# Fitting a minibinder to an MmcQ/YjbR family protein

The binder covers a surface made of a few strands, a loop bearing a tryptophan, and a short helix with further aromatic rings, all bordered by lysines and arginines. This surface belongs to an MmcQ/YjbR family DNA-binding protein from Caulobacteraceae.

Target sequence: MPTPHQQVEAELTADALSLPETDLAPGWTDTRYLRVRGKGFAVFGATGEAHDALTLTFKLPISYEMVQDLPFVRQGSPWYRRNRWAIAHFGPDDDILAERDTLRGWLRQSYVAMAPQALIKLLPESGG

Starting binder, 79 residues: MSKIQEVINKQLPILKEQVKKSPNPQAIVLEAKNDKDAKEMLNYFIVRALPDEDVDILGDEGLEELHQELLKVVEEIQQ

The predicted pose of the binder on its target:
């Protein structure tokens, strides 16, 4: 039976793969990363991470500073702040299912940050 | 020896082994040579693999030196 963490990763991956010209690739050790025309926009997992935990990293040029107050967002080195890569971590006792909508929004923001303008124009408008 | 060089000496052998084991890190290292988005992803993966205090010591200068050392490894493999 998949953990809630595995379930949410699978859902986010399926959402990402429904976006124009994306693929899923193995990253550096024990990670999976989503790309749009070869440009990475989300990374899932961490080296040696247990199946009941999940690290998720997104490029959030708009929301980066606002999300740092959330209890599941980690501060990394200054490199992450400079590049607006936000780190979410859900341990075994964290309720990742409650955060599905937030994470889907971050996935979309990160895709838009990395995708060529021509592909962004193909996306349906939010709310409509 | 500088603090940057001490971190490089400690971490570079580990990163070299990861690069040698798999084609995906090799491709990332090569693409980062001429593409800023690929360079950002390379640096993300390196930063992720290292302790935060080591990343702080390295800075952009140390990350660039790590890239150049890893590029030597990958270019030799590709020959």
């Amino acid at each position: 039976m998949p953990t809630p963490h595995q379930q949410v990763e699978a859902e986010l991956t399926a959402d990402a793969l429904s976006l124009p010209e994306t693929d899923l690739a193995p990253g550096w050790t024990d990670t999976r990363y989503l790309r749009v025309r070869g440009k990475g926009f989300a990374v899932f997992g961490a080296t040696g991470e247990a199946h009941d935990a999940l690290t998720l990293t997104f490029k959030l040029p708009i929301s980066y500073e606002m999300v740092q107050d959330l209890p599941f967002v980690r501060q990394g080195s200054p490199w992450y702040r400079r590049n607006r890569w936000a780190i979410a971590h859900f341990g075994p006792d964290d309720d990742i299912l409650a955060e599905r909508d937030t994470l889907r929004g971050w996935l979309r923001q990160s895709y838009v940050a990395m995708a060529p303008q021509a592909l962004i124009k193909l996306l349906p408008e939010s709310g409509g | 020896m500088s603090k940057i060089q001490e971190v490089i000496n400690k971490q570079l052998p580990i990163l070299k082994e990861q690069v040698k084991k798999s084609p995906n890190p090799q491709a990332i290292v090569l693409e980062a040579k001429n593409d800023k988005d690929a360079k950002e992803m390379l640096n993300y993966f390196i930063v992720r693999a290292l302790p935060d205090e080591d990343v702080d010591i390295l800075g952009d200068e140390g990350l660039e030196e790590l890239h150049q050392e890893l590029l030597k490894v990958v270019e030799e493999i590709q020959q």

The binder meets the target mainly through its third helix. Each trial edits the template, meaning the best design so far, and is compared with it. All structures and outcomes here are computed, and none has been tested experimentally.

## Trial 1

What does Val19Ser + Glu40Ala do? Binder Val19 rests on target Trp28. Binder Glu40 forms a salt bridge with the target's Lys59, hydrogen-bonds to its Trp85 and touches its Trp79 and Asn83.

Prediction: The design is far less likely to bind, by the model, and is dropped. No reliable bound arrangement emerges; losing either hydrophobic contact or charge pairing could be responsible.

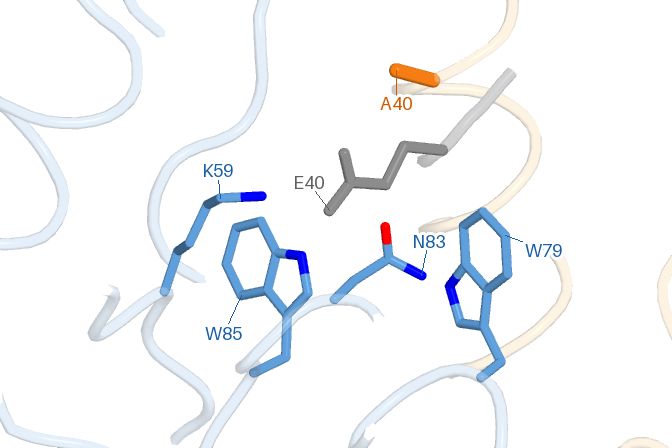
Glu40Ala with target Lys59, Trp79, Asn83 and Trp85 (old side chain gray, new orange, target blue). Throughout, dashed lines are the polar contacts of just the one model drawn; the description keeps to bonds found in a majority of the models.

## Trial 2

How does Val29Ile + Glu40Asp + Met41Tyr + Arg48Ile fare? Binder Val29 touches target Trp28, Glu40 pairs with target Lys59, and Met41 lies against target Tyr33, Gly40 and Trp85. Binder Arg48 hydrogen-bonds to the target's Gly45 backbone.

Prediction: It is a much poorer predicted binder, with no dependable placement on the target. No single edit can be blamed.

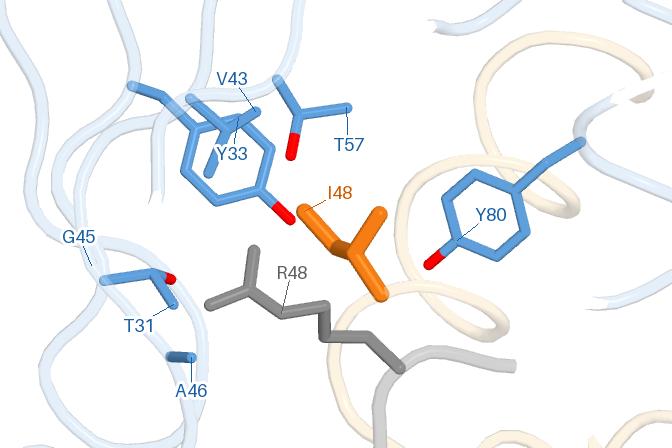
Arg48Ile near target Val43, Gly45, Ala46 and Thr57.

## Trial 3

What follows from Asn24Ser? Binder Asn24, in helix 2, touches target Pro26 and hydrogen-bonds to its backbone.

Prediction: The calculation favors the edit, which enters the template. The smaller serine makes the same contacts, so these do not explain the gain.

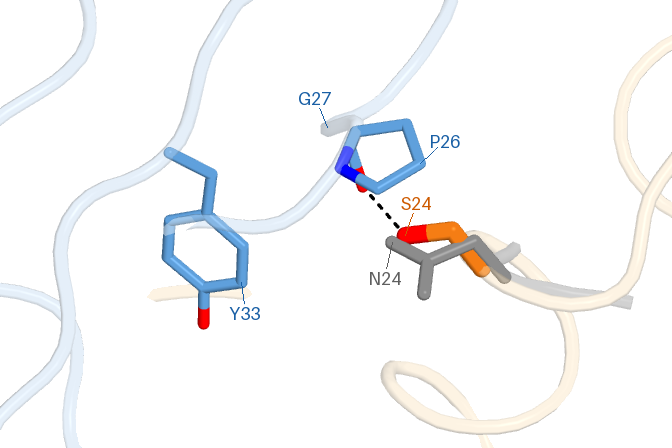
Asn24Ser beside target Pro26, Gly27 and Tyr33.

## Trial 4

What about Ser24Leu + Glu40Leu? These polar binder residues bond to target Pro26 and to target Lys59 and Trp85, respectively.

Prediction: Predicted binding is much weaker. Leu24 touches target Tyr33 and Leu40 touches target Trp79 and Asn83, but nonpolar packing probably cannot replace the lost hydrogen bonds and salt bridge.

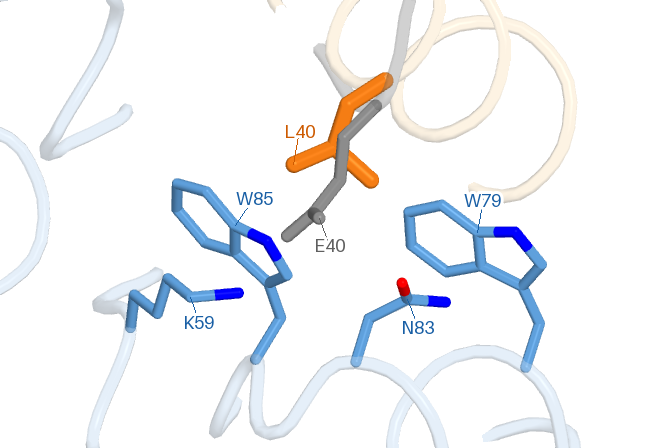
Glu40Leu with target Lys59, Trp79, Asn83 and Trp85.

## Trial 5

What does Pro25Ala + Leu30Glu + Asn43Gln + Ala49Leu do? Binder Pro25 touches target Trp28 and Asn43 touches target Trp79; the other two make no lasting contact.

Prediction: This is a better predicted binder, and all four edits carry forward. Gln43 hydrogen-bonds to target Trp79. Binder Leu49 and Ile46 join Ala25 against target Trp28, whose backbone now bonds to binder Arg48. Burying that ring more fully may help, though no edit is isolated.

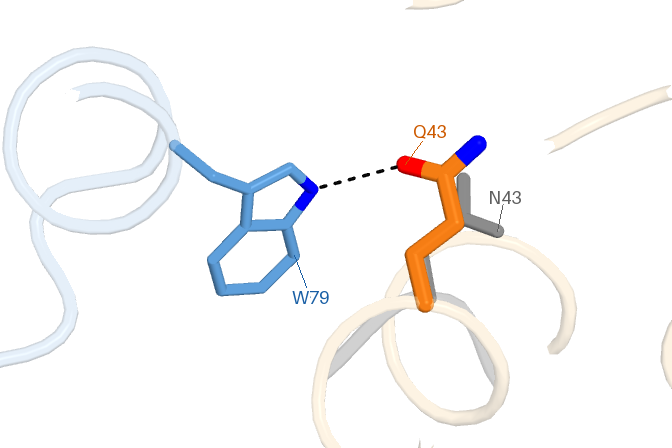
Asn43Gln beside target Trp79.

## Trial 6

How does Leu15Gly + Gln43Leu + Phe45Gly + Asp56Ile fare? Binder Leu15 grazes target Trp28, Gln43 bonds to target Trp79, and Asp56 touches target Pro78. Binder Phe45 sits among target Gly27, Trp28, Tyr33 and Val43.

Prediction: The calculation strongly disfavors it and finds no trustworthy complex. Removing the aromatic ring and putting flexible glycines into helices are both plausible causes.

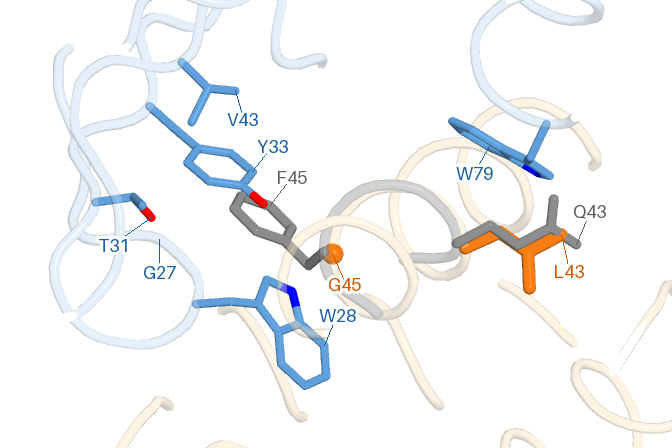
Phe45Gly + Gln43Leu with target Trp28, Tyr33, Val43 and Trp79.

## Trial 7

What comes of Gln43Ala + Asp52Arg? Binder Gln43 hydrogen-bonds to target Trp79, while Asp52, in helix 4, touches target Ser77.

Prediction: Predicted binding is far weaker. Ala43 keeps its contact without the hydrogen bond, and Arg52 bonds to the target's Gln75 backbone. The lost bond, or positive charge near target Arg74, may be the cause.

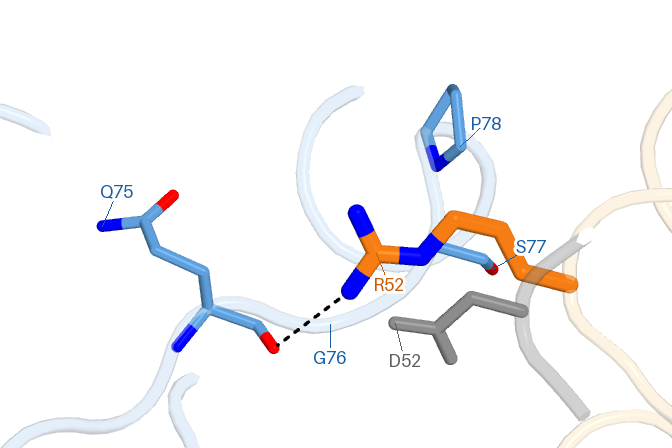
Asp52Arg alongside target Gln75, Gly76, Ser77 and Pro78.

## Trial 8

What about Ile4Met + Glu6Lys + Gln11Tyr + Glu64Asp? These positions, in binder helices 1 and 5, have no persistent target contact.

Prediction: Predicted binding is essentially unchanged, and the template stays. The new side chains also remain off the interface, which probably explains why.

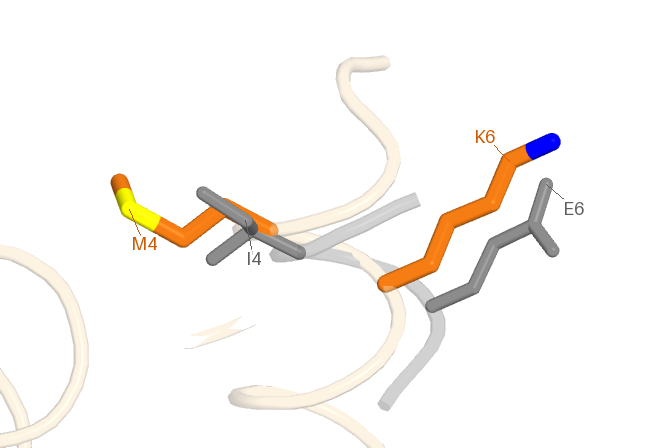
Ile4Met + Glu6Lys, with no target residue near enough to draw.

## Trial 9

What does Glu40Asp + Leu42Phe + Phe45Met + Asp52Ala do? In order, the old residues meet the target at Lys59 and Trp85, at Trp28, at the patch around Tyr33, and at Ser77.

Prediction: It is a far poorer predicted binder. Phe42 and Ala52 keep their neighbors, but Asp40 only brushes target Trp79, and Met45 misses target Gly27 and Val43. Aspartate seems too short for the salt bridge, though its share of the loss is unknown.

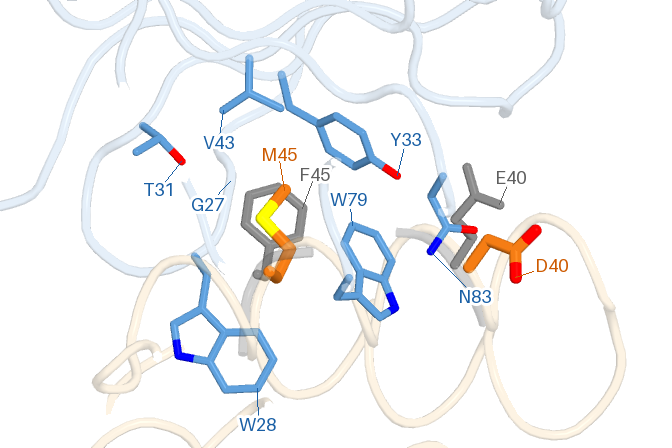
Phe45Met + Glu40Asp with target Trp28, Tyr33, Val43 and Trp79.

## Trial 10

How does Glu40Arg + Phe45His fare? Binder Glu40 pairs with target Lys59, and Phe45 spans target Gly27, Trp28, Tyr33 and Val43.

Prediction: By the model, binding is much less likely. Arg40 trades the salt bridge for a hydrogen bond to target Asn83, and His45 misses target Val43. Reversed charge and a smaller, more polar ring may both contribute.

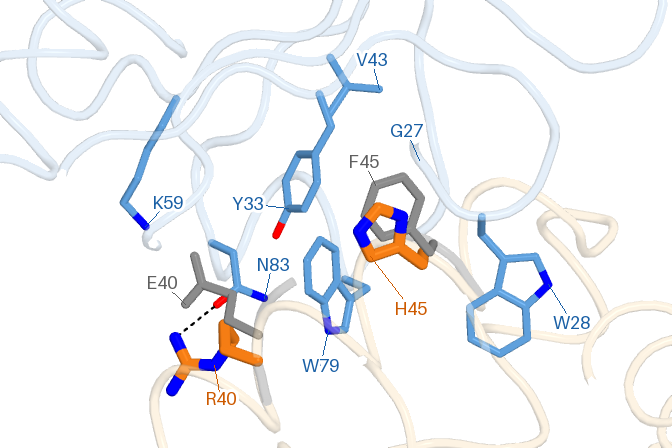
Phe45His + Glu40Arg with target Trp28, Tyr33, Val43, Lys59 and Asn83.

## Trial 11

What follows from Leu42Phe + Tyr44Val? Binder Leu42 touches target Trp28. Binder Tyr44 lies against target Val43, Thr57, Trp79 and Tyr80, hydrogen-bonding to the threonine.

Prediction: Predicted binding is stronger, and the pair joins the template. Phe42 meets target Trp28, Val44 meets target Trp79 and Trp85, and binder Arg48 now reaches target Val43. Ring-to-ring packing or extra room for the arginine could explain the gain.

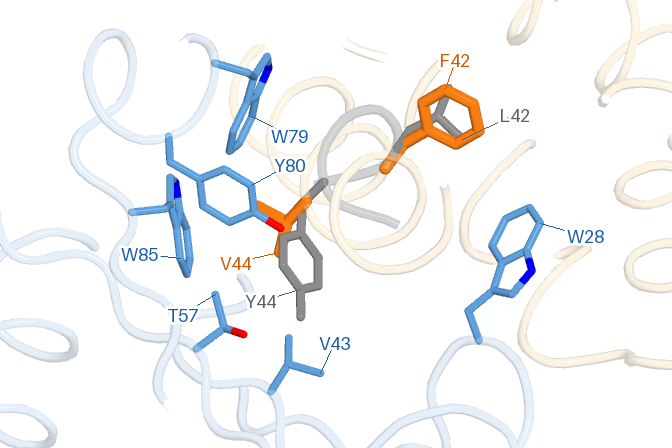
Tyr44Val + Leu42Phe with target Trp28, Thr57, Trp79 and Trp85.

## Trial 12

What about Gln11Tyr + Val44Tyr + Val47Ala + Leu49Ala? Binder Gln11 is off the interface, both valines touch target Trp79, and Leu49 touches target Trp28.

Prediction: The calculation disfavors this set. Ala47 keeps its contacts, Ala49 loses target Trp28, and Tyr44 takes over target Thr57 from binder Arg48. Thinner packing and a displaced arginine are possible reasons.

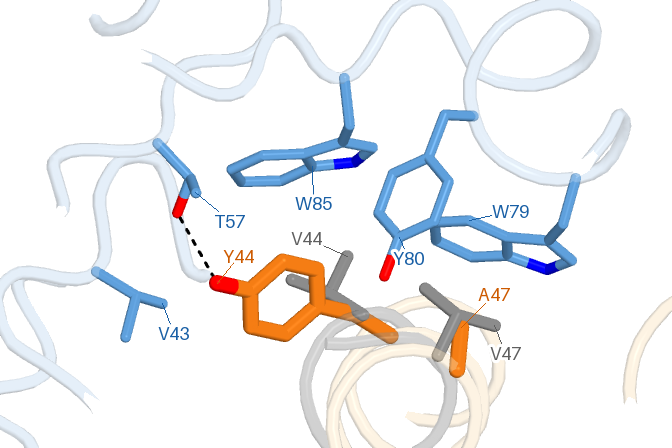
Val44Tyr + Val47Ala with target Val43, Thr57, Trp79 and Tyr80.

## Trial 13

What does Glu40Asn + Met41Phe + Arg48Asn + Asp52His do? Binder Glu40 and Asp52 pair with target Lys59 and Arg74, respectively. Binder Met41 touches target Tyr33 and Gly40, and Arg48 bonds to target Gly45 and Thr57.

Prediction: It is a much poorer predicted binder. Phe41 adds contact with target Val43 and Trp85, and the other new residues all form hydrogen bonds, but these apparently cannot offset losses that include both salt bridges.

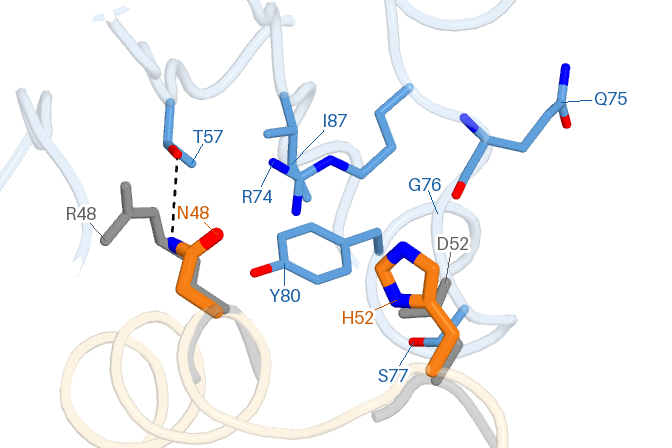
Arg48Asn + Asp52His with target Thr57, Arg74, Gln75 and Tyr80.

## Trial 14

How does Glu40Trp fare alone? The binder's glutamate pairs with target Lys59 and hydrogen-bonds to target Trp85.

Prediction: Predicted binding is far weaker. The new ring touches target Trp79, Asn83 and Trp85 but makes neither polar bond, suggesting that this site needs a well-placed negative charge more than bulk.

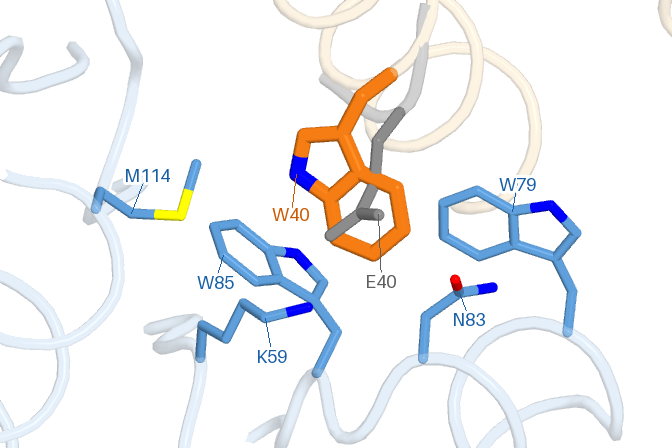
Glu40Trp among target Lys59, Trp79, Asn83 and Trp85.

## Trial 15

What comes of Phe45Pro? The old ring, midway along binder helix 3, contacts target Gly27, Trp28, Tyr33 and Val43.

Prediction: The edit is strongly disfavored by the calculation. Proline reaches only target Trp28. It probably leaves the hydrophobic patch unfilled and may also strain the helix.

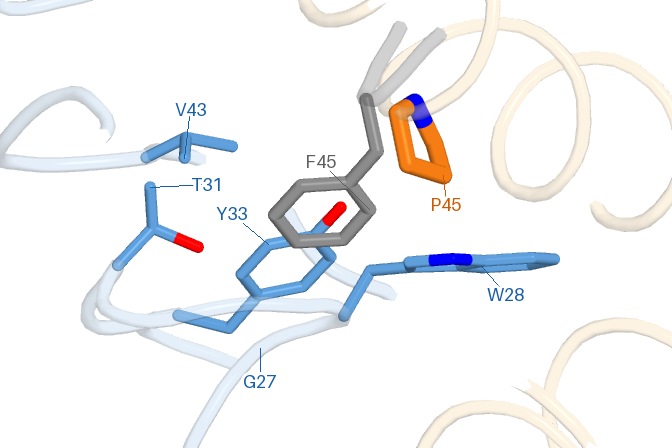
Phe45Pro with target Gly27, Trp28, Tyr33 and Val43.

## Trial 16

What about Ile28Tyr? Binder Ile28, in helix 2, rests against target Gly27, Trp28 and Tyr33.

Prediction: The design is less likely to bind, by the model. The tyrosine bonds to the target's Pro26 backbone but leaves its Trp28, so a compact branched side chain seems to fit better.

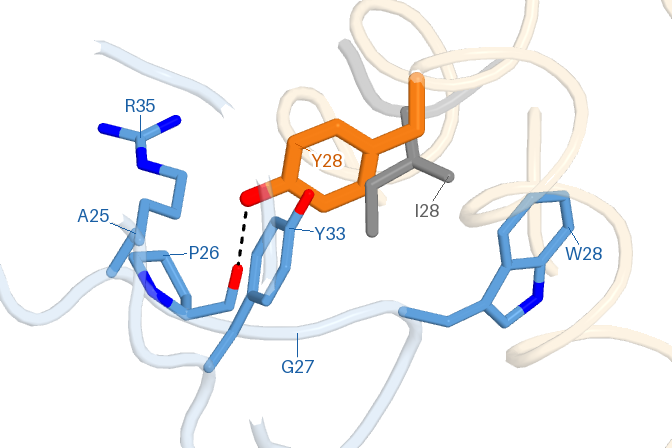
Ile28Tyr near target Pro26, Gly27, Trp28 and Tyr33.

## Trial 17

What follows from Val44Ile + Phe45Ser? Binder Val44 touches target Trp79 and Trp85, while Phe45 covers the patch around target Tyr33.

Prediction: Predicted binding is much weaker. Ile44 keeps the valine's partners. Ser45 hydrogen-bonds to target Tyr33 but loses target Gly27 and Val43, making the missing ring the likelier, though unproven, cause.

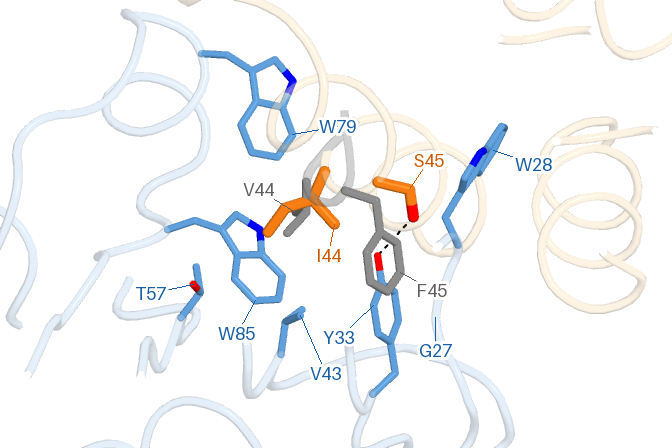
Val44Ile + Phe45Ser with target Trp28, Tyr33, Trp79 and Trp85.

## Trial 18

How does Val44Tyr + Arg48Lys fare? Binder Val44 touches target Trp79 and Trp85, and Arg48 engages target Val43, Gly45 and Thr57.

Prediction: It is a poorer predicted binder. Lys48 keeps the bond to target Gly45, while Tyr44 takes over target Val43 and Thr57. Binder Asp52 also loses its salt bridge. Tyrosine's bulk or lysine's more limited hydrogen bonding may be responsible.

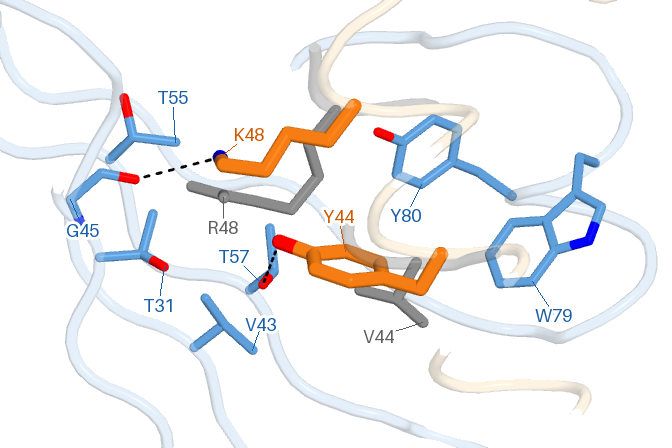
Arg48Lys + Val44Tyr with target Val43, Gly45, Thr57 and Trp79.

## What this target wants

The best design is the template from trial 11, a far better predicted binder than the start. It carries Asn24Ser + Pro25Ala + Leu30Glu + Leu42Phe + Asn43Gln + Tyr44Val + Ala49Leu.

Final sequence: MSKIQEVINKQLPILKEQVKKSPSAQAIVEEAKNDKDAKEMFQVFIVRLLPDEDVDILGDEGLEELHQELLKVVEEIQQ

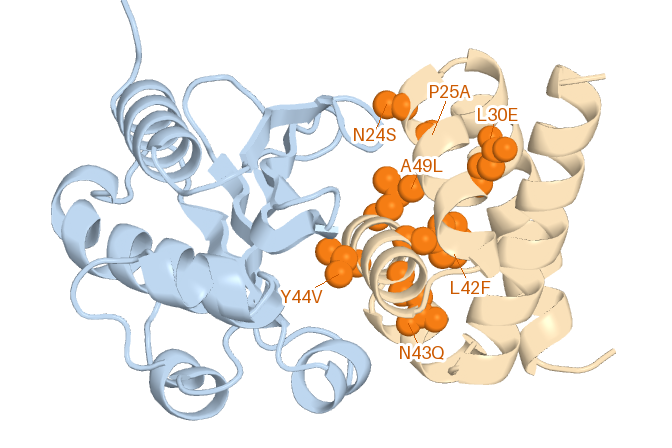
The final complex, with the target pale blue, the binder pale orange and changed side chains as orange spheres.

The predictions favor an interface carried by binder helix 3, with glutamate at 40 reaching target Lys59 and Trp85, and phenylalanine at 45 filling the patch between target Trp28, Tyr33 and Val43. Every design that replaces either has much weaker predicted binding.

They also favor surrounding target Trp28 with hydrophobic binder residues: Ile28 and, on evidence from combined edits, Phe42 and Leu49. Combined edits likewise point to glutamine at binder position 43 for bonding to target Trp79, a compact valine at 44 beside arginine at 48, and aspartate at 52 facing target Arg74. Serine is favored over asparagine at binder position 24, for unclear reasons.

The predictions argue against shortening, neutralizing or reversing the binder's acid at 40, putting small or polar residues at 45, and giving up hydrophobic packing at 28 for an extra hydrogen bond.